# Nanobody mutations at the surface of a bacterial DUF7674 protein

## The starting design

The starting design was a 120-residue nanobody (VHH) for which no reliable position on the target, a bacterial DUF7674 domain-containing protein, could be modelled. All structures and binding effects here are computed predictions, not experimental measurements.

Target sequence: MNSKKLNMMLIENFPNLIDKYNEEVEWQEGDDTGSHTVYGDVLAPYLIECIVQNNESEVIKILKFIERILELNIKYSDEVIAFSILERIEYEYRNSILLNSNYGELSKKVIEEIRKFNSQ

Starting nanobody: QVQLQESGGGLVQPGGSLRLSCAASGSEPSFSSMGWYRQAPGKQREQVATIRFRSFLYYADSVKGRFTISRDNAKNTVYLQMNSLKPEDTAVYYCNARSLGGQLKMGNSWGQGTQVTVSS

Predicted starting complex, target first:
């Protein structure tokens, strides 16, 4: 798994983000821009927007997409999800019932690890 | 194996400045999150600042506007510029790097710590 492949997975599953994606990558390495940057600056803000707007169906869609990436069991993409999406979401939306009711099992495991570390 | 080495601590008067450095060494590190934590005597360790990849930043409320975290990828070094130091900033400052291991278990690498003392 490399950044280009992971970035293409994002756009294939969320074609409505193409304009934001292009804005993010044009001044950088284009499609080869690191996925920590792409997911952190494109997908994470979109998820936050959907949470704020109480767009339950889109939040669930995003959380399922995140879970499918974790199911690949690939270190690079696992770290992108954990550190560029879930760590920020846990910090800002720890008490969201919408999120906590809809995380997949692997996402819950990552959230538990983040919480354990932060409570030390 | 990755090792983290802090430097730049010392004794400084209130209102002064220090710049902490944390150099990562060893084989190819895959750290997606690096940051600074501090622990004062009799208190729990707290997160001070975290940088993911190159640009996503977290700061504790108590240090916002005074501290700046940055990363030099060419030197594998993370910096914490600390300005307008207060006696409350007195602590041992630890560099931390995080990664995800197998089974989505969060792994940590910690430095040995560097003492910062803010006193007249």

Residues are numbered sequentially along each chain, without an antibody numbering scheme. Every mutation was in the nanobody, and each variant was built on and compared with the baseline, the best design up to that point.

## CDR2 and CDR3

The first variant, R54→D + M106→L, changed CDR2 and CDR3 residues whose contacts were undefined. Predicted affinity rose, and it became the baseline. D54 lay against target G34 and H36, hydrogen-bonding to the H36 backbone. Binder L106 met target F83, E113 and F117, with a backbone hydrogen bond to E113. Leucine plausibly suited this aromatic patch, although neither mutation was tested alone.

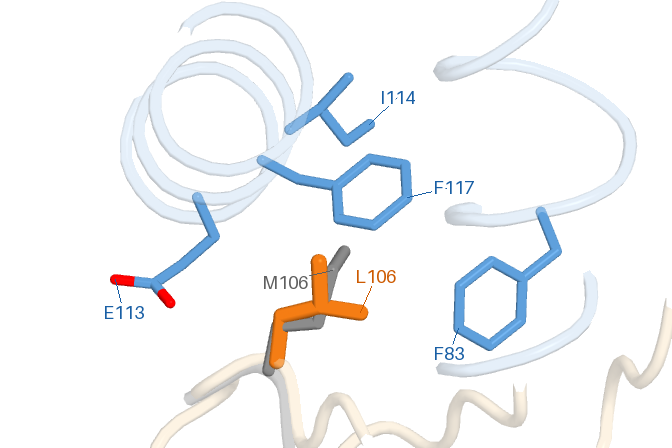
M106→L beside target F83, E113, I114 and F117, with the old side chain gray, the new one orange and target residues blue. Here and below, any dashes link polar atoms that lie close in one sampled model; the discussion ignores those that don't recur across predictions.

R52→Y + L100→R replaced two well-connected residues. R52 had touched target H36 and F83, bonded to the F83 backbone and formed a salt bridge with E87. L100 had rested on target D78 and E79, its backbone bonded to K75 and E79. Predicted affinity was severely compromised. No reliable pose remained, and the loss could not be assigned to either mutation.

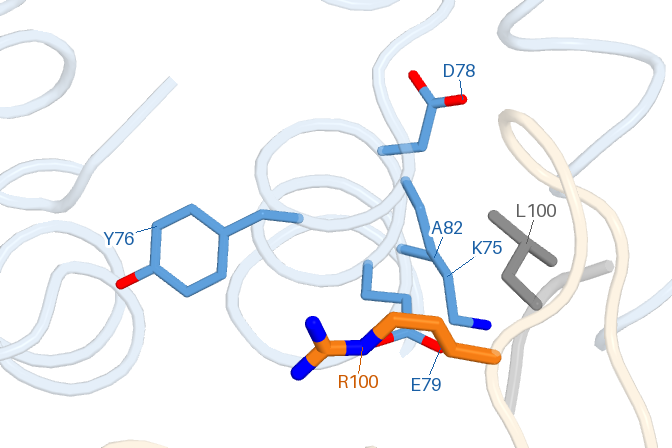
L100→R laid onto the earlier pose, near target K75, D78, E79 and A82.

D54→T altered the residue beside target G34 and H36. This variant was expected to bind less tightly than the baseline. T54 made no lasting contact, and the bond from L100 to target K75 disappeared, despite new packing elsewhere. The branched, neutral threonine may have fitted less well than aspartate near the H36 backbone.

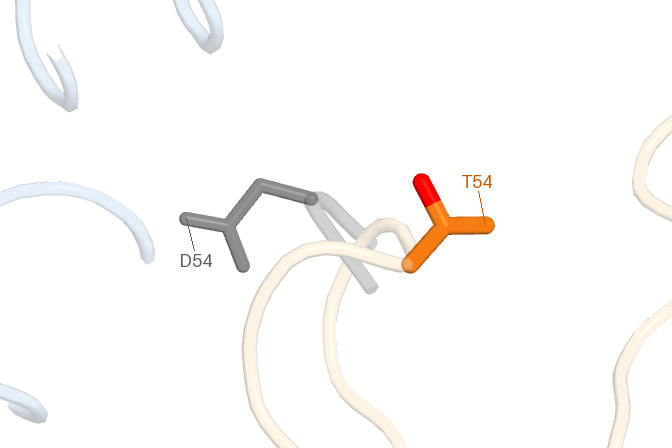
D54→T with the old binder laid onto the new pose and no target residue close enough to draw.

L100→D + L104→R put charges in place of two CDR3 leucines, which had covered target D78 and E79, and target D78, L106, K109 and V110, respectively. Modelled binding was far worse, with no dependable pose. Losing nonpolar packing was a plausible cause, but the two effects were not separated.

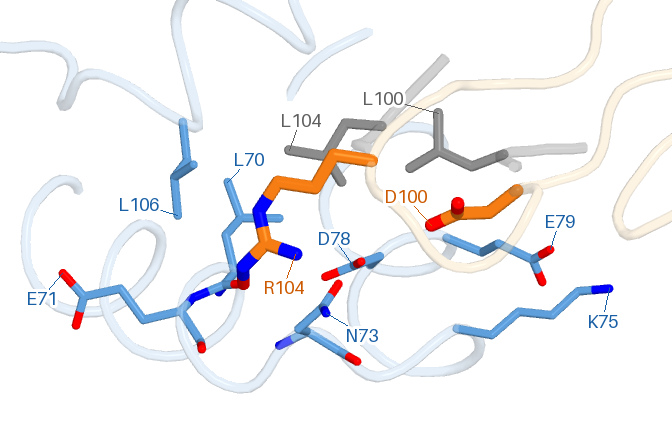
L100→D + L104→R with target L70, K75, D78, E79 and L106.

## The margins of CDR3 and CDR1

K105→R exchanged a CDR3 lysine that only grazed target E113. Predicted affinity neither rose nor fell appreciably, and lysine was kept. Arginine made the same marginal contact, consistent with a swap that preserved charge.

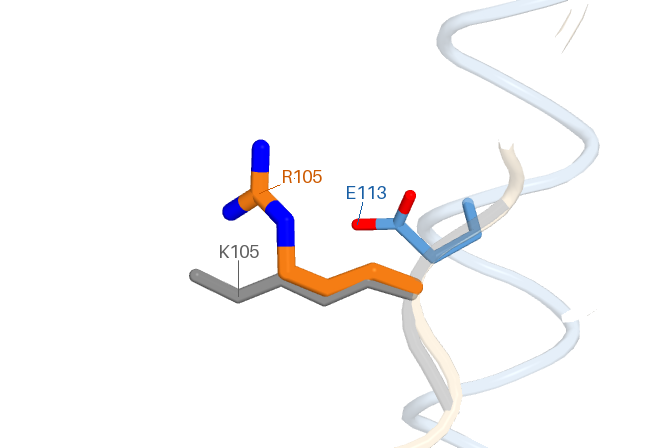
K105→R beside target E113.

S32→A removed a CDR1 hydroxyl. The serine had hydrogen-bonded to target H36 and touched E79 and F83. Predicted affinity improved, and the mutation joined the baseline. Alanine kept the E79 and F83 contacts without the hydrogen bond. Burying a hydroxyl costs its interactions with water, so a methyl group may have been the better neighbour for F83.

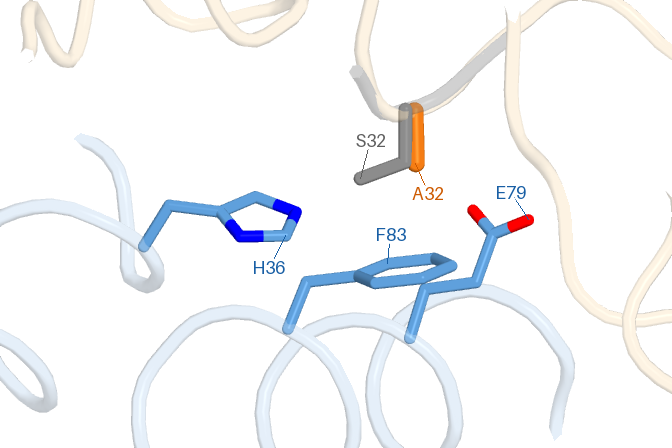
S32→A with target H36, E79 and F83.

N108→A shortened a CDR3 residue lying against target F117. The variant was expected to bind about as well as the baseline and was not adopted. Alanine still reached F117, suggesting that the amide added little.

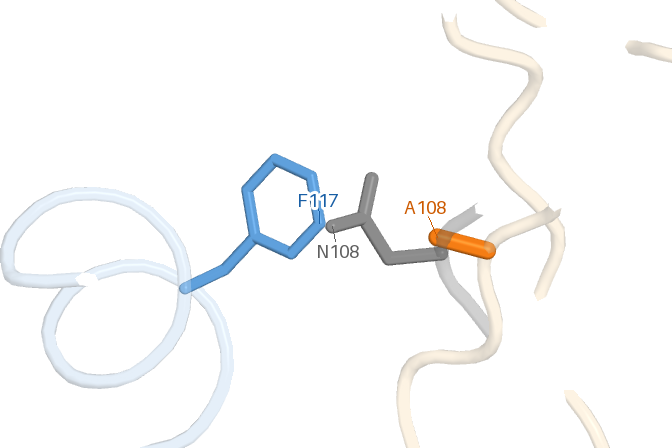
N108→A beside target F117.

L104→Y enlarged the side chain nestled among target D78, L106 and V110. Computed binding was far worse. Tyrosine retained those neighbours, reached target K109 and hydrogen-bonded to the L70 backbone. The added contacts did not explain the loss, although a rigid ring may have fitted less comfortably than leucine.

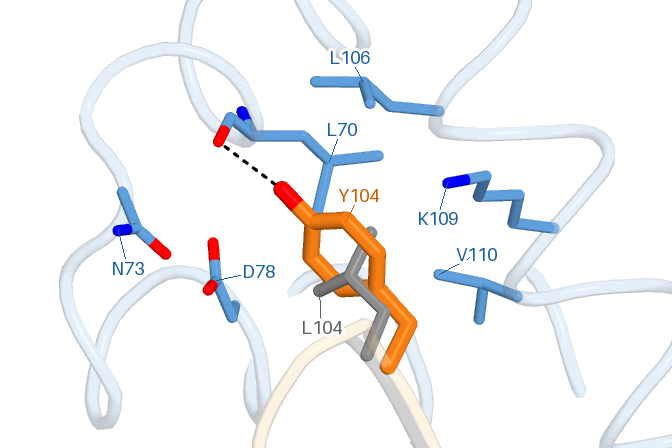
L104→Y among target L70, D78, L106, K109 and V110.

S30→G changed a CDR1 residue with no persistent target contact. Predicted affinity fell. Glycine made no contact either, and although R52 gained one with target S84, D54 lost its hold on H36. Added flexibility in CDR1 may have unsettled the neighbouring loop.

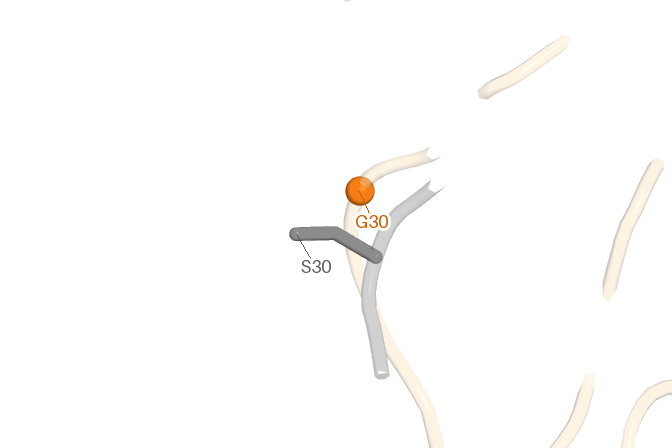
S30→G, with no target residue close enough to draw.

## Along the CDR3 loop

S99→M lengthened a residue that brushed target K75, E79 and F83. Predicted affinity was compromised. Methionine only skimmed K75 and F83, and the adjacent L100 lost its backbone bond to target E79. The extra bulk probably disturbed the loop without adding useful packing.

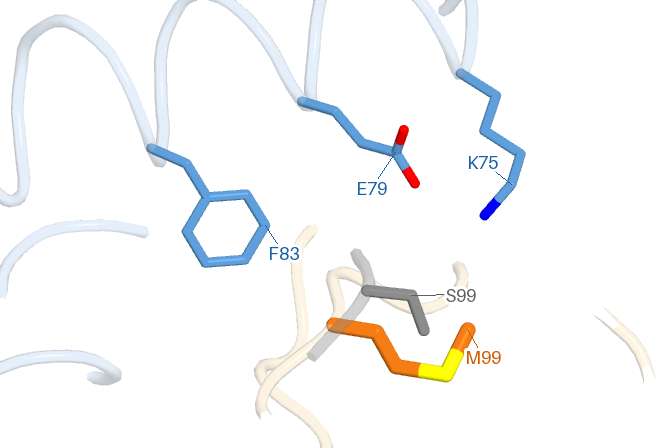
S99→M near target K75, E79 and F83.

L106→I moved the branch point of the binder side chain touching target F83, E113 and F117. The variant was expected to bind less tightly. Isoleucine preserved the F83 contact and the backbone bond to E113, but met I114 instead of F117. Shape, and with it access to F117, appeared to matter beyond hydrophobicity.

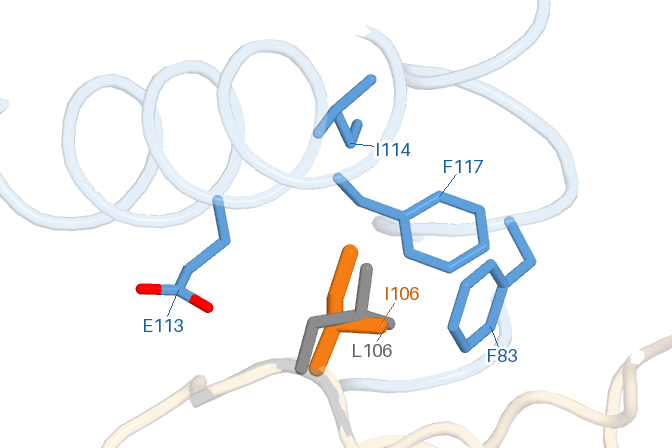
L106→I with target F83, E113, I114 and F117.

S99→W + L106→H placed rings at both sites, one at the fringe of target K75, E79 and F83, the other against F83, E113 and F117. Modelled binding was worse. W99 made only glancing contacts, H106 traded F117 for I114, and D54 lost its bond to the target H36 backbone. Either mutation could have contributed.

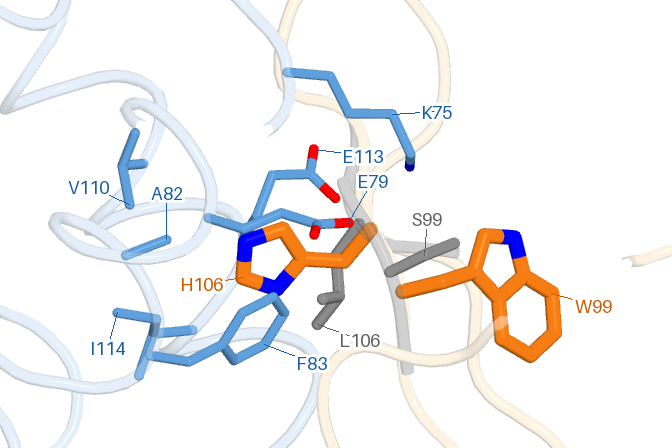
S99→W + L106→H with target K75, E79, F83, E113 and I114.

## CDR2 and the surrounding loops

R52→W + L104→K replaced the arginine engaging target H36, F83 and E87, and the leucine against target D78, L106 and V110. Predicted affinity dropped. W52 touched H36 and F83 and bonded to H36, but lacked the E87 salt bridge. K104 gained a salt bridge with target D78 and hydrogen bonds to N73 and the L70 backbone. These polar gains may not have repaid their desolvation cost, though neither mutation was isolated.

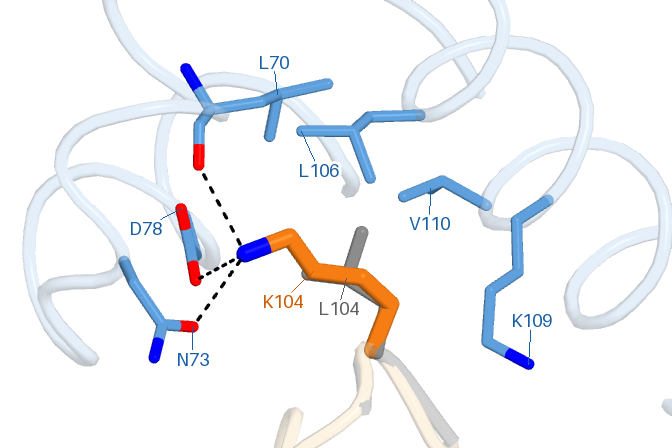
L104→K among target L70, N73, D78, L106 and V110.

R52→F alone exchanged that same arginine, with its E87 salt bridge and F83 backbone bond, for a nonpolar ring. Predicted affinity improved greatly, and this became the baseline. F52 settled against target H36, E79, V80, F83 and S84. Binder F53 gained contact with H36 and L57 with F83, while D54 gave up its packing and backbone bond at H36 for a different hydrogen bond to that residue. Broad nonpolar packing apparently outweighed the salt bridge. Tyrosine and tryptophan had been tried only with second mutations, so their own fit remained uncertain.

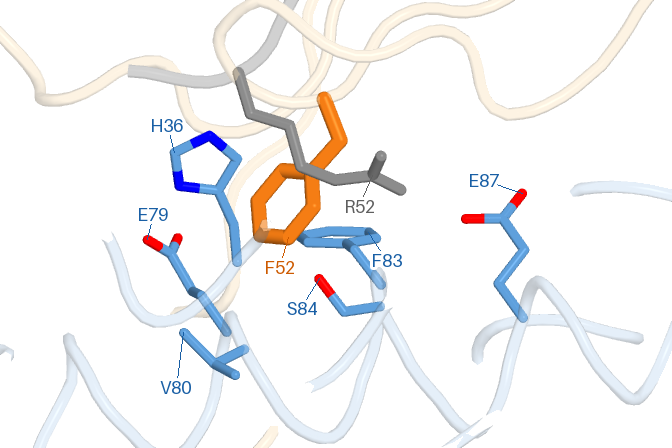
R52→F with target H36, E79, V80, F83, S84 and E87.

S33→V + Y58→R changed a CDR1 residue touching target F83 and a CDR2 residue touching target Y91. The variant was expected to bind less tightly. V33 stayed on F83, but R58 lay against the similarly charged target R88. Framework Q47 lost Y91 and F52 lost E79, although D54 regained contacts. Both repulsion and the loss of aromatic packing may have contributed.

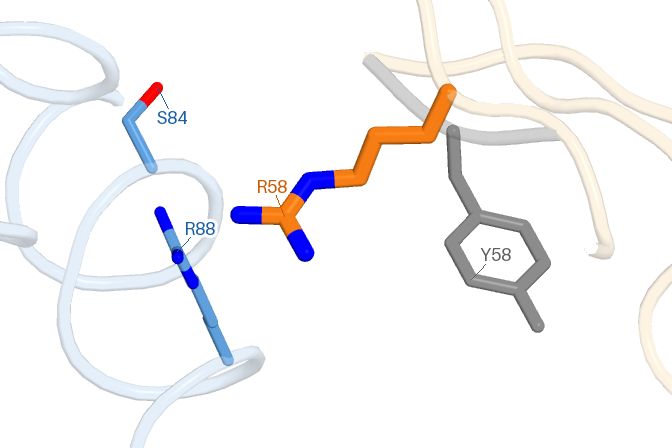
Y58→R near target S84 and R88, with the old binder laid onto the new pose.

S99→K + K105→E enlarged the serine at the edge of target K75, E79 and F83 and reversed the charge of K105, which by then formed a salt bridge with target E113 while lying near K116. Computed binding was far worse, and the pose changed. K99 only grazed F83, and E105 had no lasting contact. Bulk at 99 and repulsion from E113 were both plausible causes.

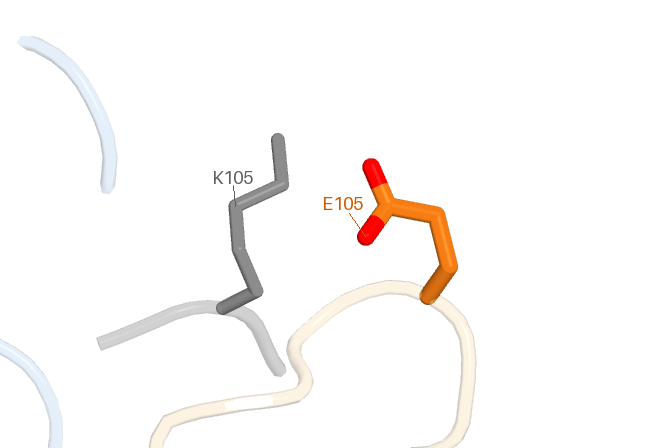
K105→E with the old binder laid onto the new pose and no target residue close enough to draw.

Y58→R alone replaced the tyrosine resting on target Y91. Predicted affinity fell sharply, further than it had alongside S33→V. R58 formed a salt bridge with target E87 and bonded to the F83 backbone, and D54 gained backbone bonds, but Q47 again lost Y91 and S33 lost F83. Repulsion from R88 therefore could not explain both results; losing Y91 was their common feature.

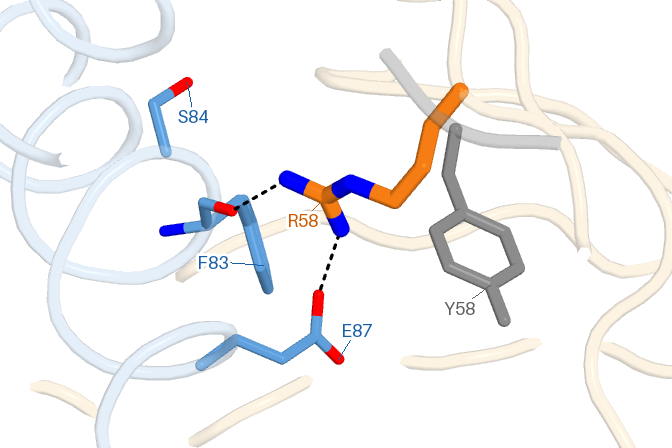
Y58→R near target F83, S84 and E87, with the old binder laid onto the new pose.

## The assembled complex

The best design carried S32→A + R52→F + R54→D + M106→L. It was predicted to bind far better than the starting nanobody, with a confidently modelled interface.

Final nanobody: QVQLQESGGGLVQPGGSLRLSCAASGSEPSFASMGWYRQAPGKQREQVATIFFDSFLYYADSVKGRFTISRDNAKNTVYLQMNSLKPEDTAVYYCNARSLGGQLKLGNSWGQGTQVTVSS

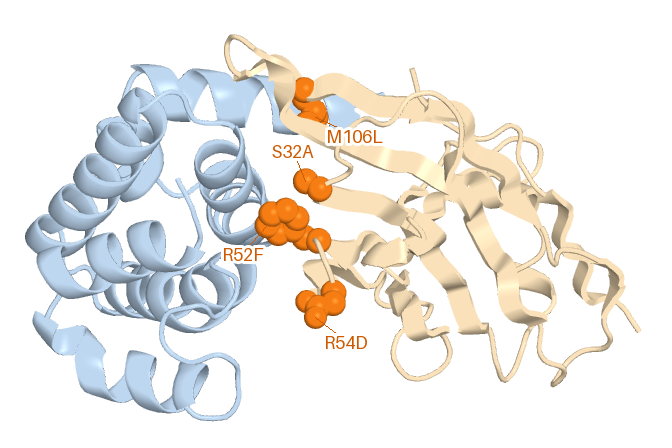
The final complex, with the target pale blue, the binder pale orange and side chains differing from the start as orange spheres.

## What the target wants

The predictions favored nonpolar side chains of the right shape on a largely helical surface centred on target F83. These were phenylalanine at binder 52, between target H36 and F83, and leucine at binder 106, spanning F83 and F117. Binder Y37, N96, R98, N108 and W110 also lined F117, and R98 paired with target E87. Leucine at binder 104 suited target L106 and V110, and Y58 with Q47 held target Y91. Backbone bonds from binder 100, 103 and 106 secured CDR3, although the need for leucine at 100 was never tested alone.

Around this core, the models favored alanine at binder 32, serine at 30 and 99, aspartate at 54 and a positive side chain at 105, while 108 tolerated alanine. They disfavored glycine at 30, threonine at 54, arginine at 58, bulk at 99, tyrosine at 104 and isoleucine at 106. Every variant that put a charge in place of L100, L104 or Y58 was predicted to bind worse, even when it gained a salt bridge.